The target is a bacterial TfoX/Sxy family protein: MNDLLAGLPALTHRRMFGAYGLYSAGRFFAIIDDGTLYLKADEALKEEFKEAGSIVFSYPMKDGEVATLNYWSLPEEALEDHELAKVWALKSIAIANPPKKR

The starting nanobody, numbered sequentially like the target: QVQLVESGGGVVQPGRSLRLSCAASGSVSEIDIIGWYRQAPGKQRELVASILIWDDSINYADSVKGRFTISRDNSKNTMYLQMNSLKPEDTAVYYCYAVIPSPSGRPSEGAYNYWGQGTQVTVSS

Predicted structure:
Amino acid sequence: MNDLLAGLPALTHRRMFGAYGLYSAGRFFAIIDDGTLYLKADEALKEEFKEAGSIVFSYPMKDGEVATLNYWSLPEEALEDHELAKVWALKSIAIANPPKKR
Amino acid sequence: QVQLVESGGGVVQPGRSLRLSCAASGSVSEIDIIGWYRQAPGKQRELVASILIWDDSINYADSVKGRFTISRDNSKNTMYLQMNSLKPEDTAVYYCYAVIPSPSGRPSEGAYNYWGQGTQVTVSS
């Protein structure tokens, strides 16, 4: 994962319960859960992810319900292509919320 | 284990406003998602609005965009739903809702959902 996203500005991470979140210059733009990278989307970007075959992040619930978030798996073609992975990541960074005050 | 308590429901005329509140207590620091669902008679429960705690992003159902606003006050562990320009189709029981990942696993391995008892909103002339 670090190699795939190398070169993003000020890349950092935060450990989350069972997973971790990724920041670029304080902007939360991605999560890694069970080895899969999911990138933040907005209404327009999610359509690009869908066309690329990405899967939306979801919480499987104990009662059989599923909750989804607007985070989409890195397209499979980008898993072996550092430059394409950066293109997708930068799109998500661009729509991410600004950094919170400390 | 969180407890969610809704308030603010009632009967109003079309075009009017209501503000719902949801007070959260217990393990509130573990919440990943908090929000509102609603269920009209004979319909499936549907998402109205939610906040992802990770990045403070907000999601609205298309049917309420521009009319409803979700917000929270962390100092009071309270979430709000401001409902403007109410329509008869907004009539439903509104539930406060929270998602907490299971203690032993990652979010993708399972999560717990917690619900309030619900508050009735009725929009009729």
């Amino acid at each position: 994962m670090n190699d795939l996203l190398a070169g993003l500005p000020a890349l950092t991470h935060r450990r989350m319960f069972g997973a971790y979140g990724l920041y670029s210059a304080g902007r939360f733009f991605a999560i890694i859960d069970d080895g899969t990278l999911y990138l933040k989307a907005d209404e327009a970007l999610k359509e690009e992810f869908k066309e690329a075959g990405s899967i939306v992040f979801s919480y499987p619930m104990k009662d059989g319900e599923v909750a989804t978030l607007n985070y989409w798996s890195l397209p499979e073609e980008a898993l072996e292509d550092h430059e394409l992975a950066k293109v997708w990541a930068l799109k998500s960074i661009a729509i991410a919320n600004p950094p919170k005050k400390r | 284990q969180v407890q969610l308590v809704e308030s603010g429901g009632g009967v109003v005329q079309p075009g009017r406003s209501l503000r719902l509140s949801c007070a959260a207590s217990g393990s509130v620091s573990e919440i990943d998602i908090i929000g509102w669902y609603r269920q009209a008679p004979g319909k499936q429960r549907e998402l109205v609005a939610s906040i992802l705690i990770w990045d403070d992003s907000i999601n609205y159902a298309d049917s309420v965009k521009g009319r409803f606003t979700i917000s929270r006050d962390n100092s009071k562990n309270t979430m709000y739903l401001q409902m403007n320009s109410l329509k008869p189709e907004d009539t439903a029981v509104y539930y406060c809702y929270a998602v907490i990942p299971s203690p032993s696993g990652r979010p993708s391995e399972g999560a717990y959902n917690y619900w309030g008892q619900g508050t009735q909103v009725t929009v009729s002339s």

All structures and changes in binding described here come from prediction, not from measurement.

Problem: In the first round, what does L52M/R106K, in the binder's CDR2 and CDR3, do to the starting design?

Solution: The variant is inferior by the score, so the start remains the reference, the best design so far. Binder L52 rests against target L69 and Y71, while binder R106 hydrogen-bonds to the backbone of target G18 and forms a salt bridge with D34. The variant has no reliable pose. Methionine is more flexible than leucine, and lysine lacks arginine's flat tip, so either might loosen the fit.

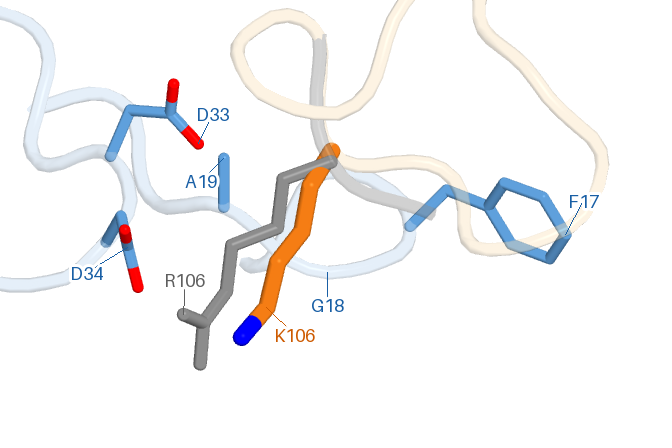
R106K near target F17, G18, A19, D33 and D34, with the old side chain gray, the new one orange and target residues blue. Only one of the repeated predictions is pictured each time, with dashes for its possible hydrogen bonds; the text goes by what most predictions agree on, which may be fewer bonds.

Problem: How does reversing a CDR2 charge with D56R turn out?

Solution: It brings a predicted gain and becomes the reference. Binder D56 forms a salt bridge with target K100. Arginine gives that up, but still lies along K100 and hydrogen-bonds to the backbone of target P98, which its longer reach may make possible. Meanwhile, binder D32 and I33 loosen their hold on target Y59, so the contacts only partly explain the gain.

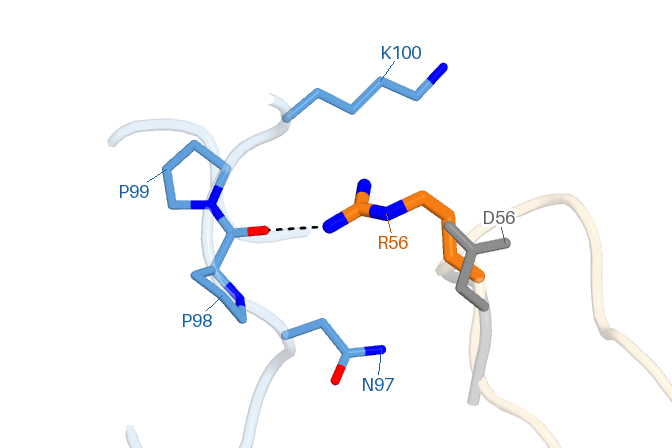
D56R beside target N97, P98, P99 and K100.

Problem: What follows from I33V in CDR1 together with D55L in CDR2?

Solution: The calculation strongly disfavors the pair and settles on no trustworthy pose. Binder I33 only grazes target Y59 and L69. Binder D55 does much more: it touches target F28, forms a salt bridge with K40, and hydrogen-bonds to Y71 and, through backbone, to N97. Leucine can make neither the salt bridge nor a side-chain hydrogen bond, making it the likelier cause.

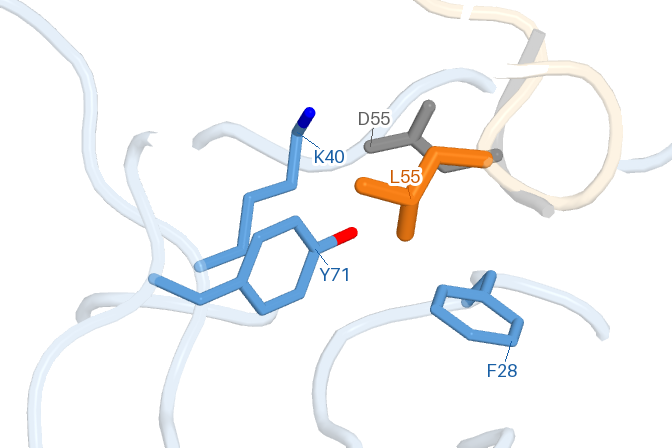
D55L near target F28, K40 and Y71, with the variant laid onto the earlier pose.

Problem: How do two larger CDR3 residues, G105V/A111Y, compare with the reference?

Solution: They are about level by the score and are not kept. Binder position 105 stays at the fringe, near target F17. Binder Y111 does what alanine does, contacting target Y59 and pairing backbones with P60. Although binder S108 picks up target F57, the added bulk itself finds no new partner.

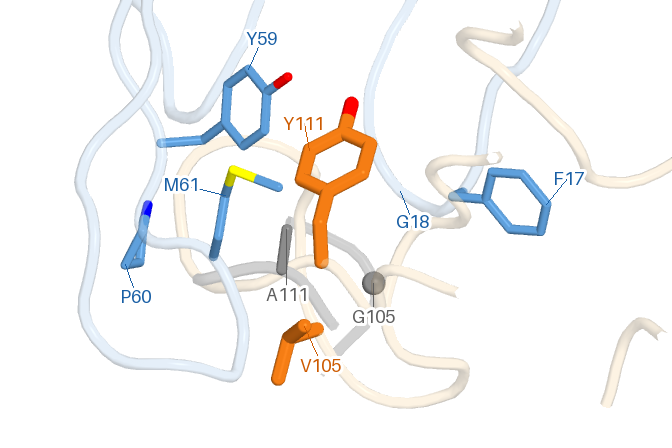
A111Y and G105V with target F17, G18, Y59, P60 and M61.

Problem: What is the effect of D55V in CDR2 plus E109H in CDR3?

Solution: A large predicted loss follows, and the pair is dropped. Binder E109 only brushes target P60, whereas valine at binder position 55 removes the carboxylate serving target K40 and Y71. With no dependable pose to inspect, that missing polar group is a plausible explanation rather than a demonstrated one.

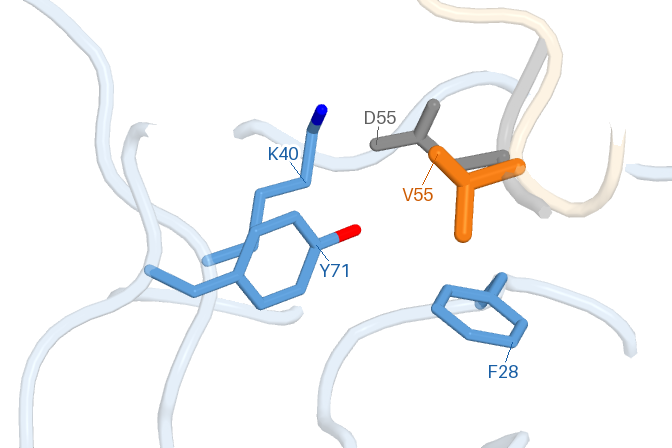
D55V overlaid on the earlier pose, near target F28, K40 and Y71.

Problem: How do the neighboring CDR2 replacements R56S/S57E fare?

Solution: By the model, this variant is far less likely to bind, and its placement is uncertain. Serine at binder position 56 is probably too short to reach the backbone of target P98 as arginine does. Binder S57 lies just within reach of target K40 and N97, and glutamate there adds a negative charge close to binder D55. Either change could be responsible, and neither is kept.

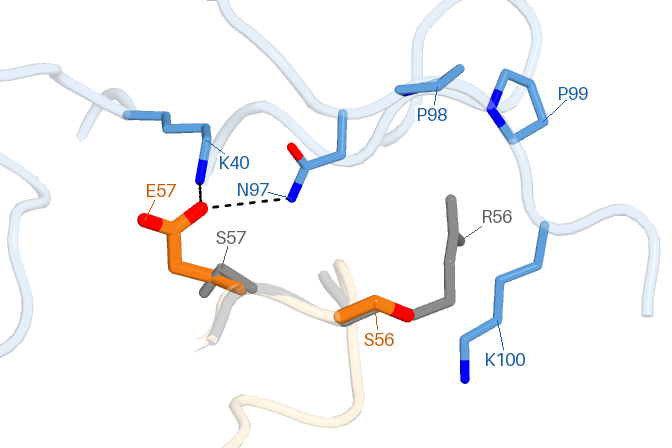
R56S and S57E near target K40 and N97 through K100.

Problem: What does S57Q do alone in CDR2?

Solution: The calculation shows no real preference, so the reference stands. Glutamine turns serine's faint contacts into hydrogen bonds with target K40 and N97. These may merely repay the cost of shedding water and immobilizing a longer side chain.

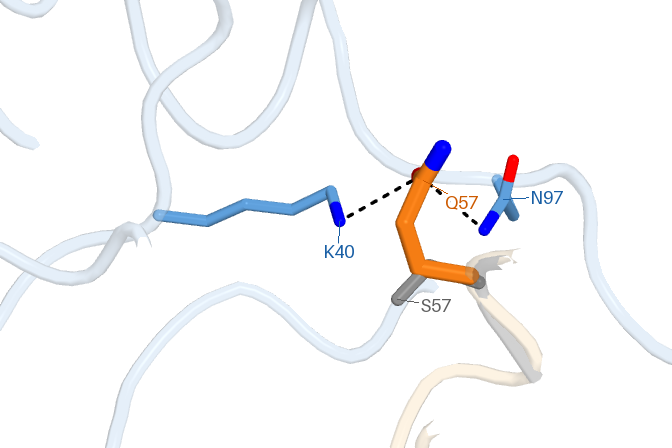
S57Q with target K40 and N97.

Problem: What happens with W54Y/D55V in CDR2?

Solution: The result is far inferior by the score, lacks a credible pose and is set aside. Binder W54 nestles among target M16, F28, I31 and L69, a hydrophobic patch that suits a broad indole ring. Tyrosine is smaller and brings a hydroxyl. However, D55V has already appeared in a large predicted loss, so this round cannot tell us whether tyrosine alone is tolerated.

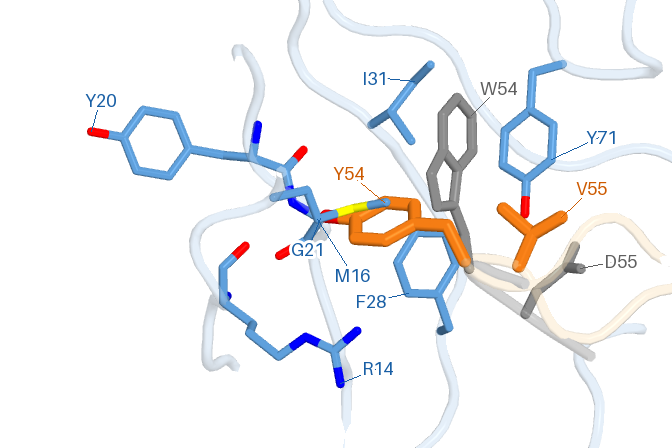
W54Y and D55V laid onto the earlier pose, near target M16, F28, I31 and Y71.

Problem: How does the binder respond to S57W in CDR2 and S108W in CDR3?

Solution: Both are discarded after a large predicted loss, with no convincing pose. Binder S57 has only marginal contacts, but binder S108 hydrogen-bonds to target D33 through both side chain and backbone. Tryptophan removes that small hydroxyl, and either of the bulky rings could crowd the interface.

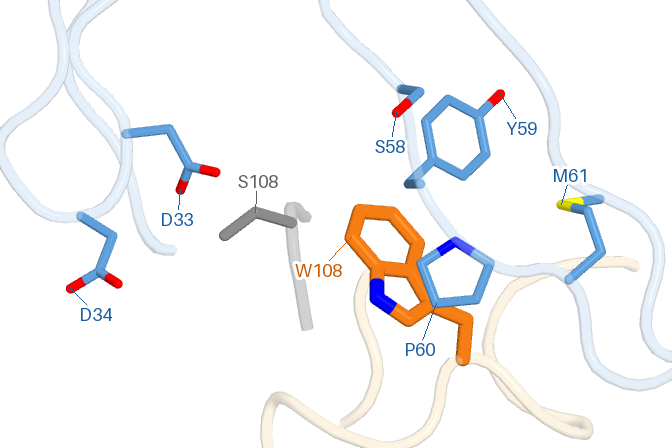
S108W superimposed on the earlier pose, near target D33, D34 and S58 through M61.

Problem: Where does R56D in CDR2, combined with I100L in CDR3, leave the design?

Solution: It is heavily disfavored by the calculation, and the reference holds. Aspartate cannot donate binder R56's hydrogen bond to target P98. Yet the starting design docks with D56, while this variant, differing from it only by I100L, cannot be placed with confidence. Binder I100 has no consistent target contact, so its role may be to support the shape of CDR3.

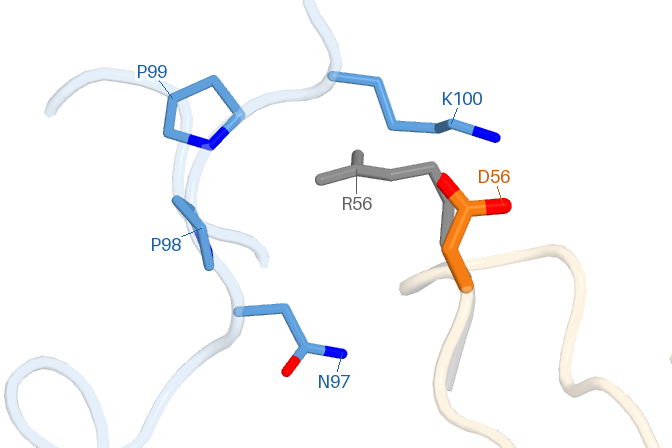
R56D alongside target N97, P98, P99 and K100.

Problem: What comes of pairing R56Q in CDR2 with S108L in CDR3?

Solution: The model rates the variant less likely to bind, and it is not retained. Binder Q56 still touches target K100 but loses the bond to P98. Binder L108 trades hydrogen bonds to target D33 for contact with F57 and Y59, and the backbone pairing of binder A111 with target P60 disappears. The new hydrophobic contacts apparently fail to cover those losses.

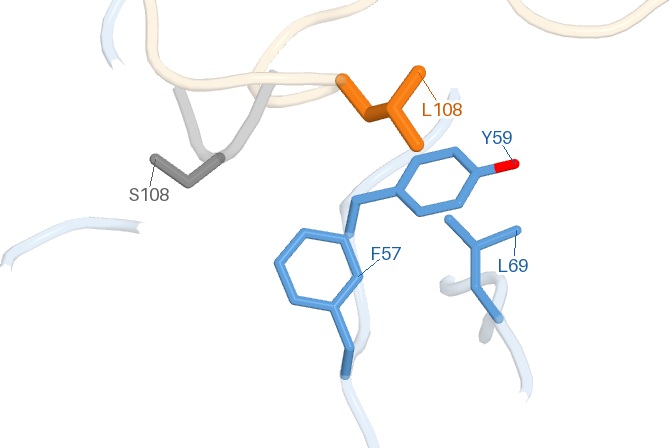
S108L near target F57, Y59 and L69, with the old binder laid onto the new pose.

Problem: How does D32F in CDR1 perform alongside N113R in CDR3?

Solution: This pair is superior by the score and becomes the reference. Binder D32 has no stable partner at this stage, whereas phenylalanine settles against target Y59, a contact that binder V99 gives up. Binder R113 keeps asparagine's contact with target M61 and adds salt bridges to D63 and E65. Binder R106 also gains one with target D33. A ring beside a ring and a positive charge beside two acids both make sense, but their contributions cannot be separated.

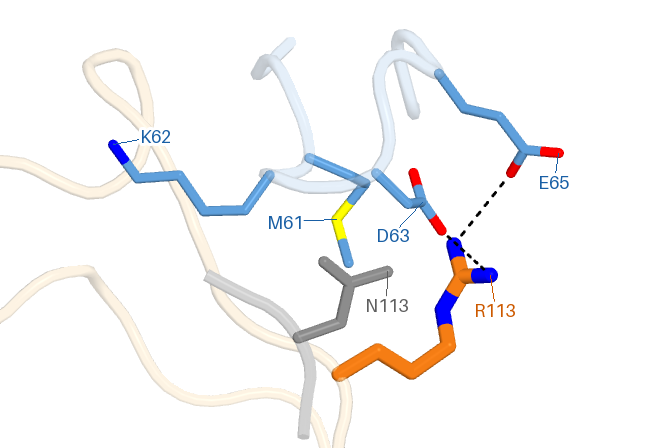
N113R with target M61, K62, D63 and E65.

Problem: What does I33V in CDR1 do when combined with L52F in CDR2?

Solution: The calculation favors the combination, and both replacements are carried forward. Binder V33 is as peripheral as isoleucine, but binder F52 reaches target I31, L69 and Y71, where leucine contacts only L69. Binder G105 gains a backbone bond to target G18, while binder W54 leaves target L69 and binder R106 leaves target D33. Fuller hydrophobic packing is the likely benefit. That V33 is tolerated here also points toward D55L as the trouble in the third round.

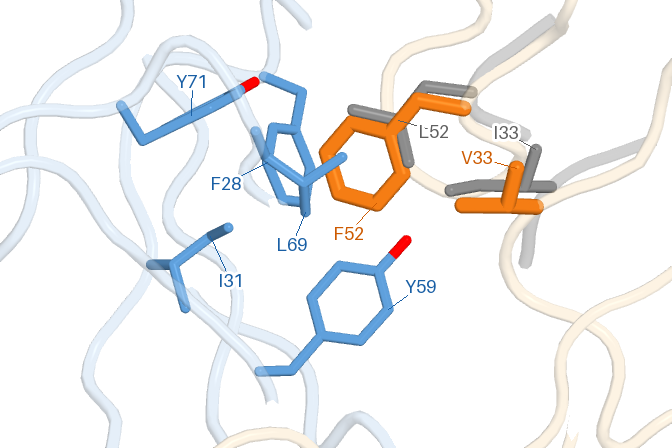
L52F and I33V among target F28, I31, Y59, L69 and Y71.

Problem: What is the outcome of F52Y in CDR2 with V99I in CDR3?

Solution: The predicted loss is large, leaving the reference unchanged. Binder Y52 keeps target L69 but loses I31 and Y71, perhaps because its hydroxyl fits poorly in that hydrophobic space. Binder position 99 shifts from target Y59 to M61, and binder S108 loses its backbone bond to target D33. Other contacts rearrange too, so both small additions may disturb a close fit.

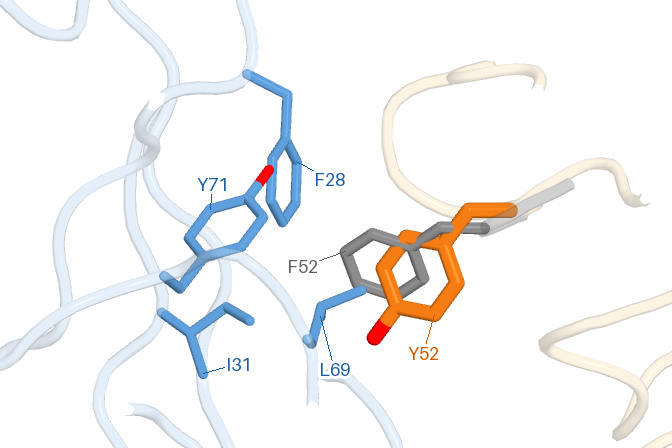
F52Y near target F28, I31, L69 and Y71.

Problem: How does E30L in CDR1 plus A111G in CDR3 affect the prediction?

Solution: The variant is less likely to bind, by the model, and is left behind. Binder L30 touches target F17 just as glutamate does. Binder G111 preserves the backbone bonds to target P60 and K62 but loses alanine's contact with Y59. The missing methyl group, or glycine's extra flexibility, may account for the difference.

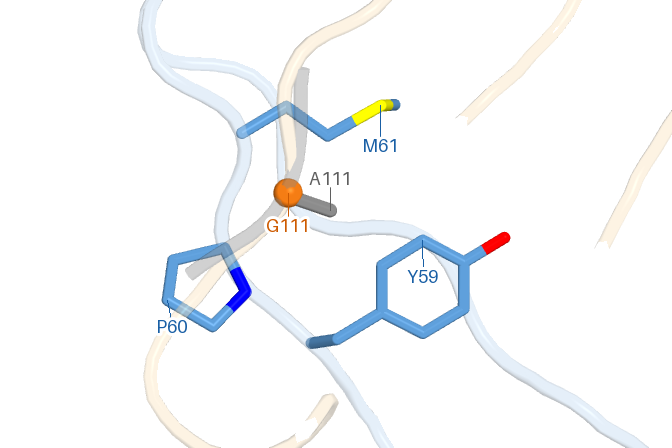
A111G beside target Y59, P60 and M61.

Problem: What results from D55Q in CDR2 and R113H in CDR3?

Solution: The pair proves far inferior by the score and is rejected, with no reliable pose. Glutamine is polar but lacks the charge that binder D55 offers target K40. Histidine is shorter than binder R113 and mostly neutral, so it is unlikely to bridge target D63 and E65. Two charged anchors are removed at once, and either could matter.

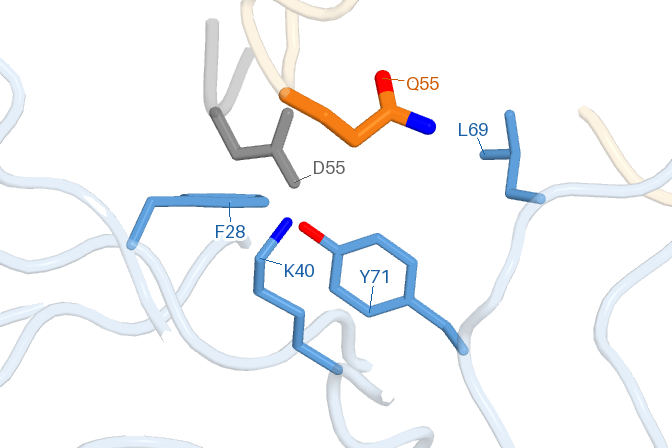
D55Q near target F28, K40, L69 and Y71.

Problem: How do E30T in CDR1 and S102D in CDR3 compare with the reference?

Solution: Predicted binding is essentially unchanged, and neither is adopted. Binder T30 maintains the contact with target F17, and binder D102 turns a glancing contact with target K62 into a salt bridge. Binder R106 regains target D33 and binder F32 reaches target L69, but binder G105 and P107 lose target G18 and F57, respectively. These exchanges may cancel out.

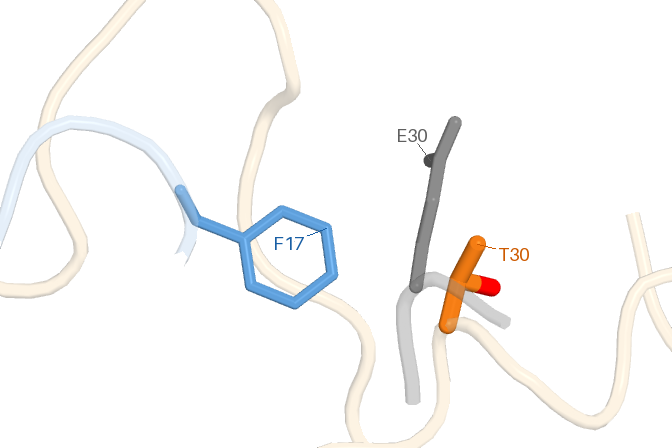
E30T next to target F17.

Problem: What do the CDR3 replacements R106Y/E109L do?

Solution: They yield a predicted gain and form the new reference. Binder R106 touches target G18 and forms a salt bridge with D34; tyrosine instead spreads across G18, A19, D33 and D34. Binder L109 meets target D34, where glutamate only skims P60, and binder A111 loses contact with target Y59. Broader packing and one less negative charge near the target's aspartates may outweigh the lost salt bridge, though neither replacement is tested alone.

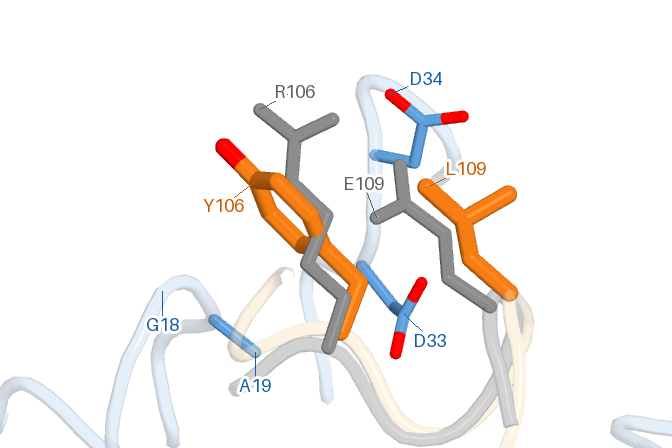
R106Y and E109L with target G18, A19, D33 and D34.

The best design overall carries D32F/I33V/L52F/D56R/R106Y/E109L/N113R. It has a confidently predicted interface and is far superior to the start by the score.

Its sequence is: QVQLVESGGGVVQPGRSLRLSCAASGSVSEIFVIGWYRQAPGKQRELVASIFIWDRSINYADSVKGRFTISRDNSKNTMYLQMNSLKPEDTAVYYCYAVIPSPSGYPSLGAYRYWGQGTQVTVSS

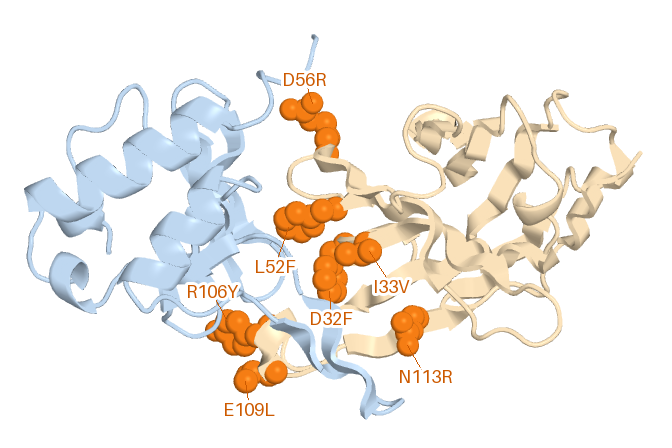
The final complex, with the target pale blue, the binder pale orange and side chains that differ from the start as orange spheres.

For this target, the predictions favor a CDR2 with aromatic packing beside precise polar contacts. Binder F52 and W54 cover the hydrophobic patch formed by target M16, F28, I31, L69 and Y71. Binder D55 supplies a short, negative side chain for target K40 and Y71, and binder R56 a long hydrogen-bond donor for the backbone of target P98.

In the binder's other loops, the favored design sets F32 against target Y59, Y106 across target G18, A19, D33 and D34, and L109 beside target D34. A small hydroxyl at binder position 108 serves target D33, the backbone of binder A111 pairs with target P60 and K62, and a long positive side chain at binder position 113 meets target D63 and E65.

The calculations argue against replacing binder D55 or S108, shortening R56 or R113, adding a hydroxyl to F52, or disturbing V99 and I100, although most of that evidence comes from paired replacements. Extra polar bonds at the margins, as from binder Q57 or D102, bring no clear predicted gain in the variants tried.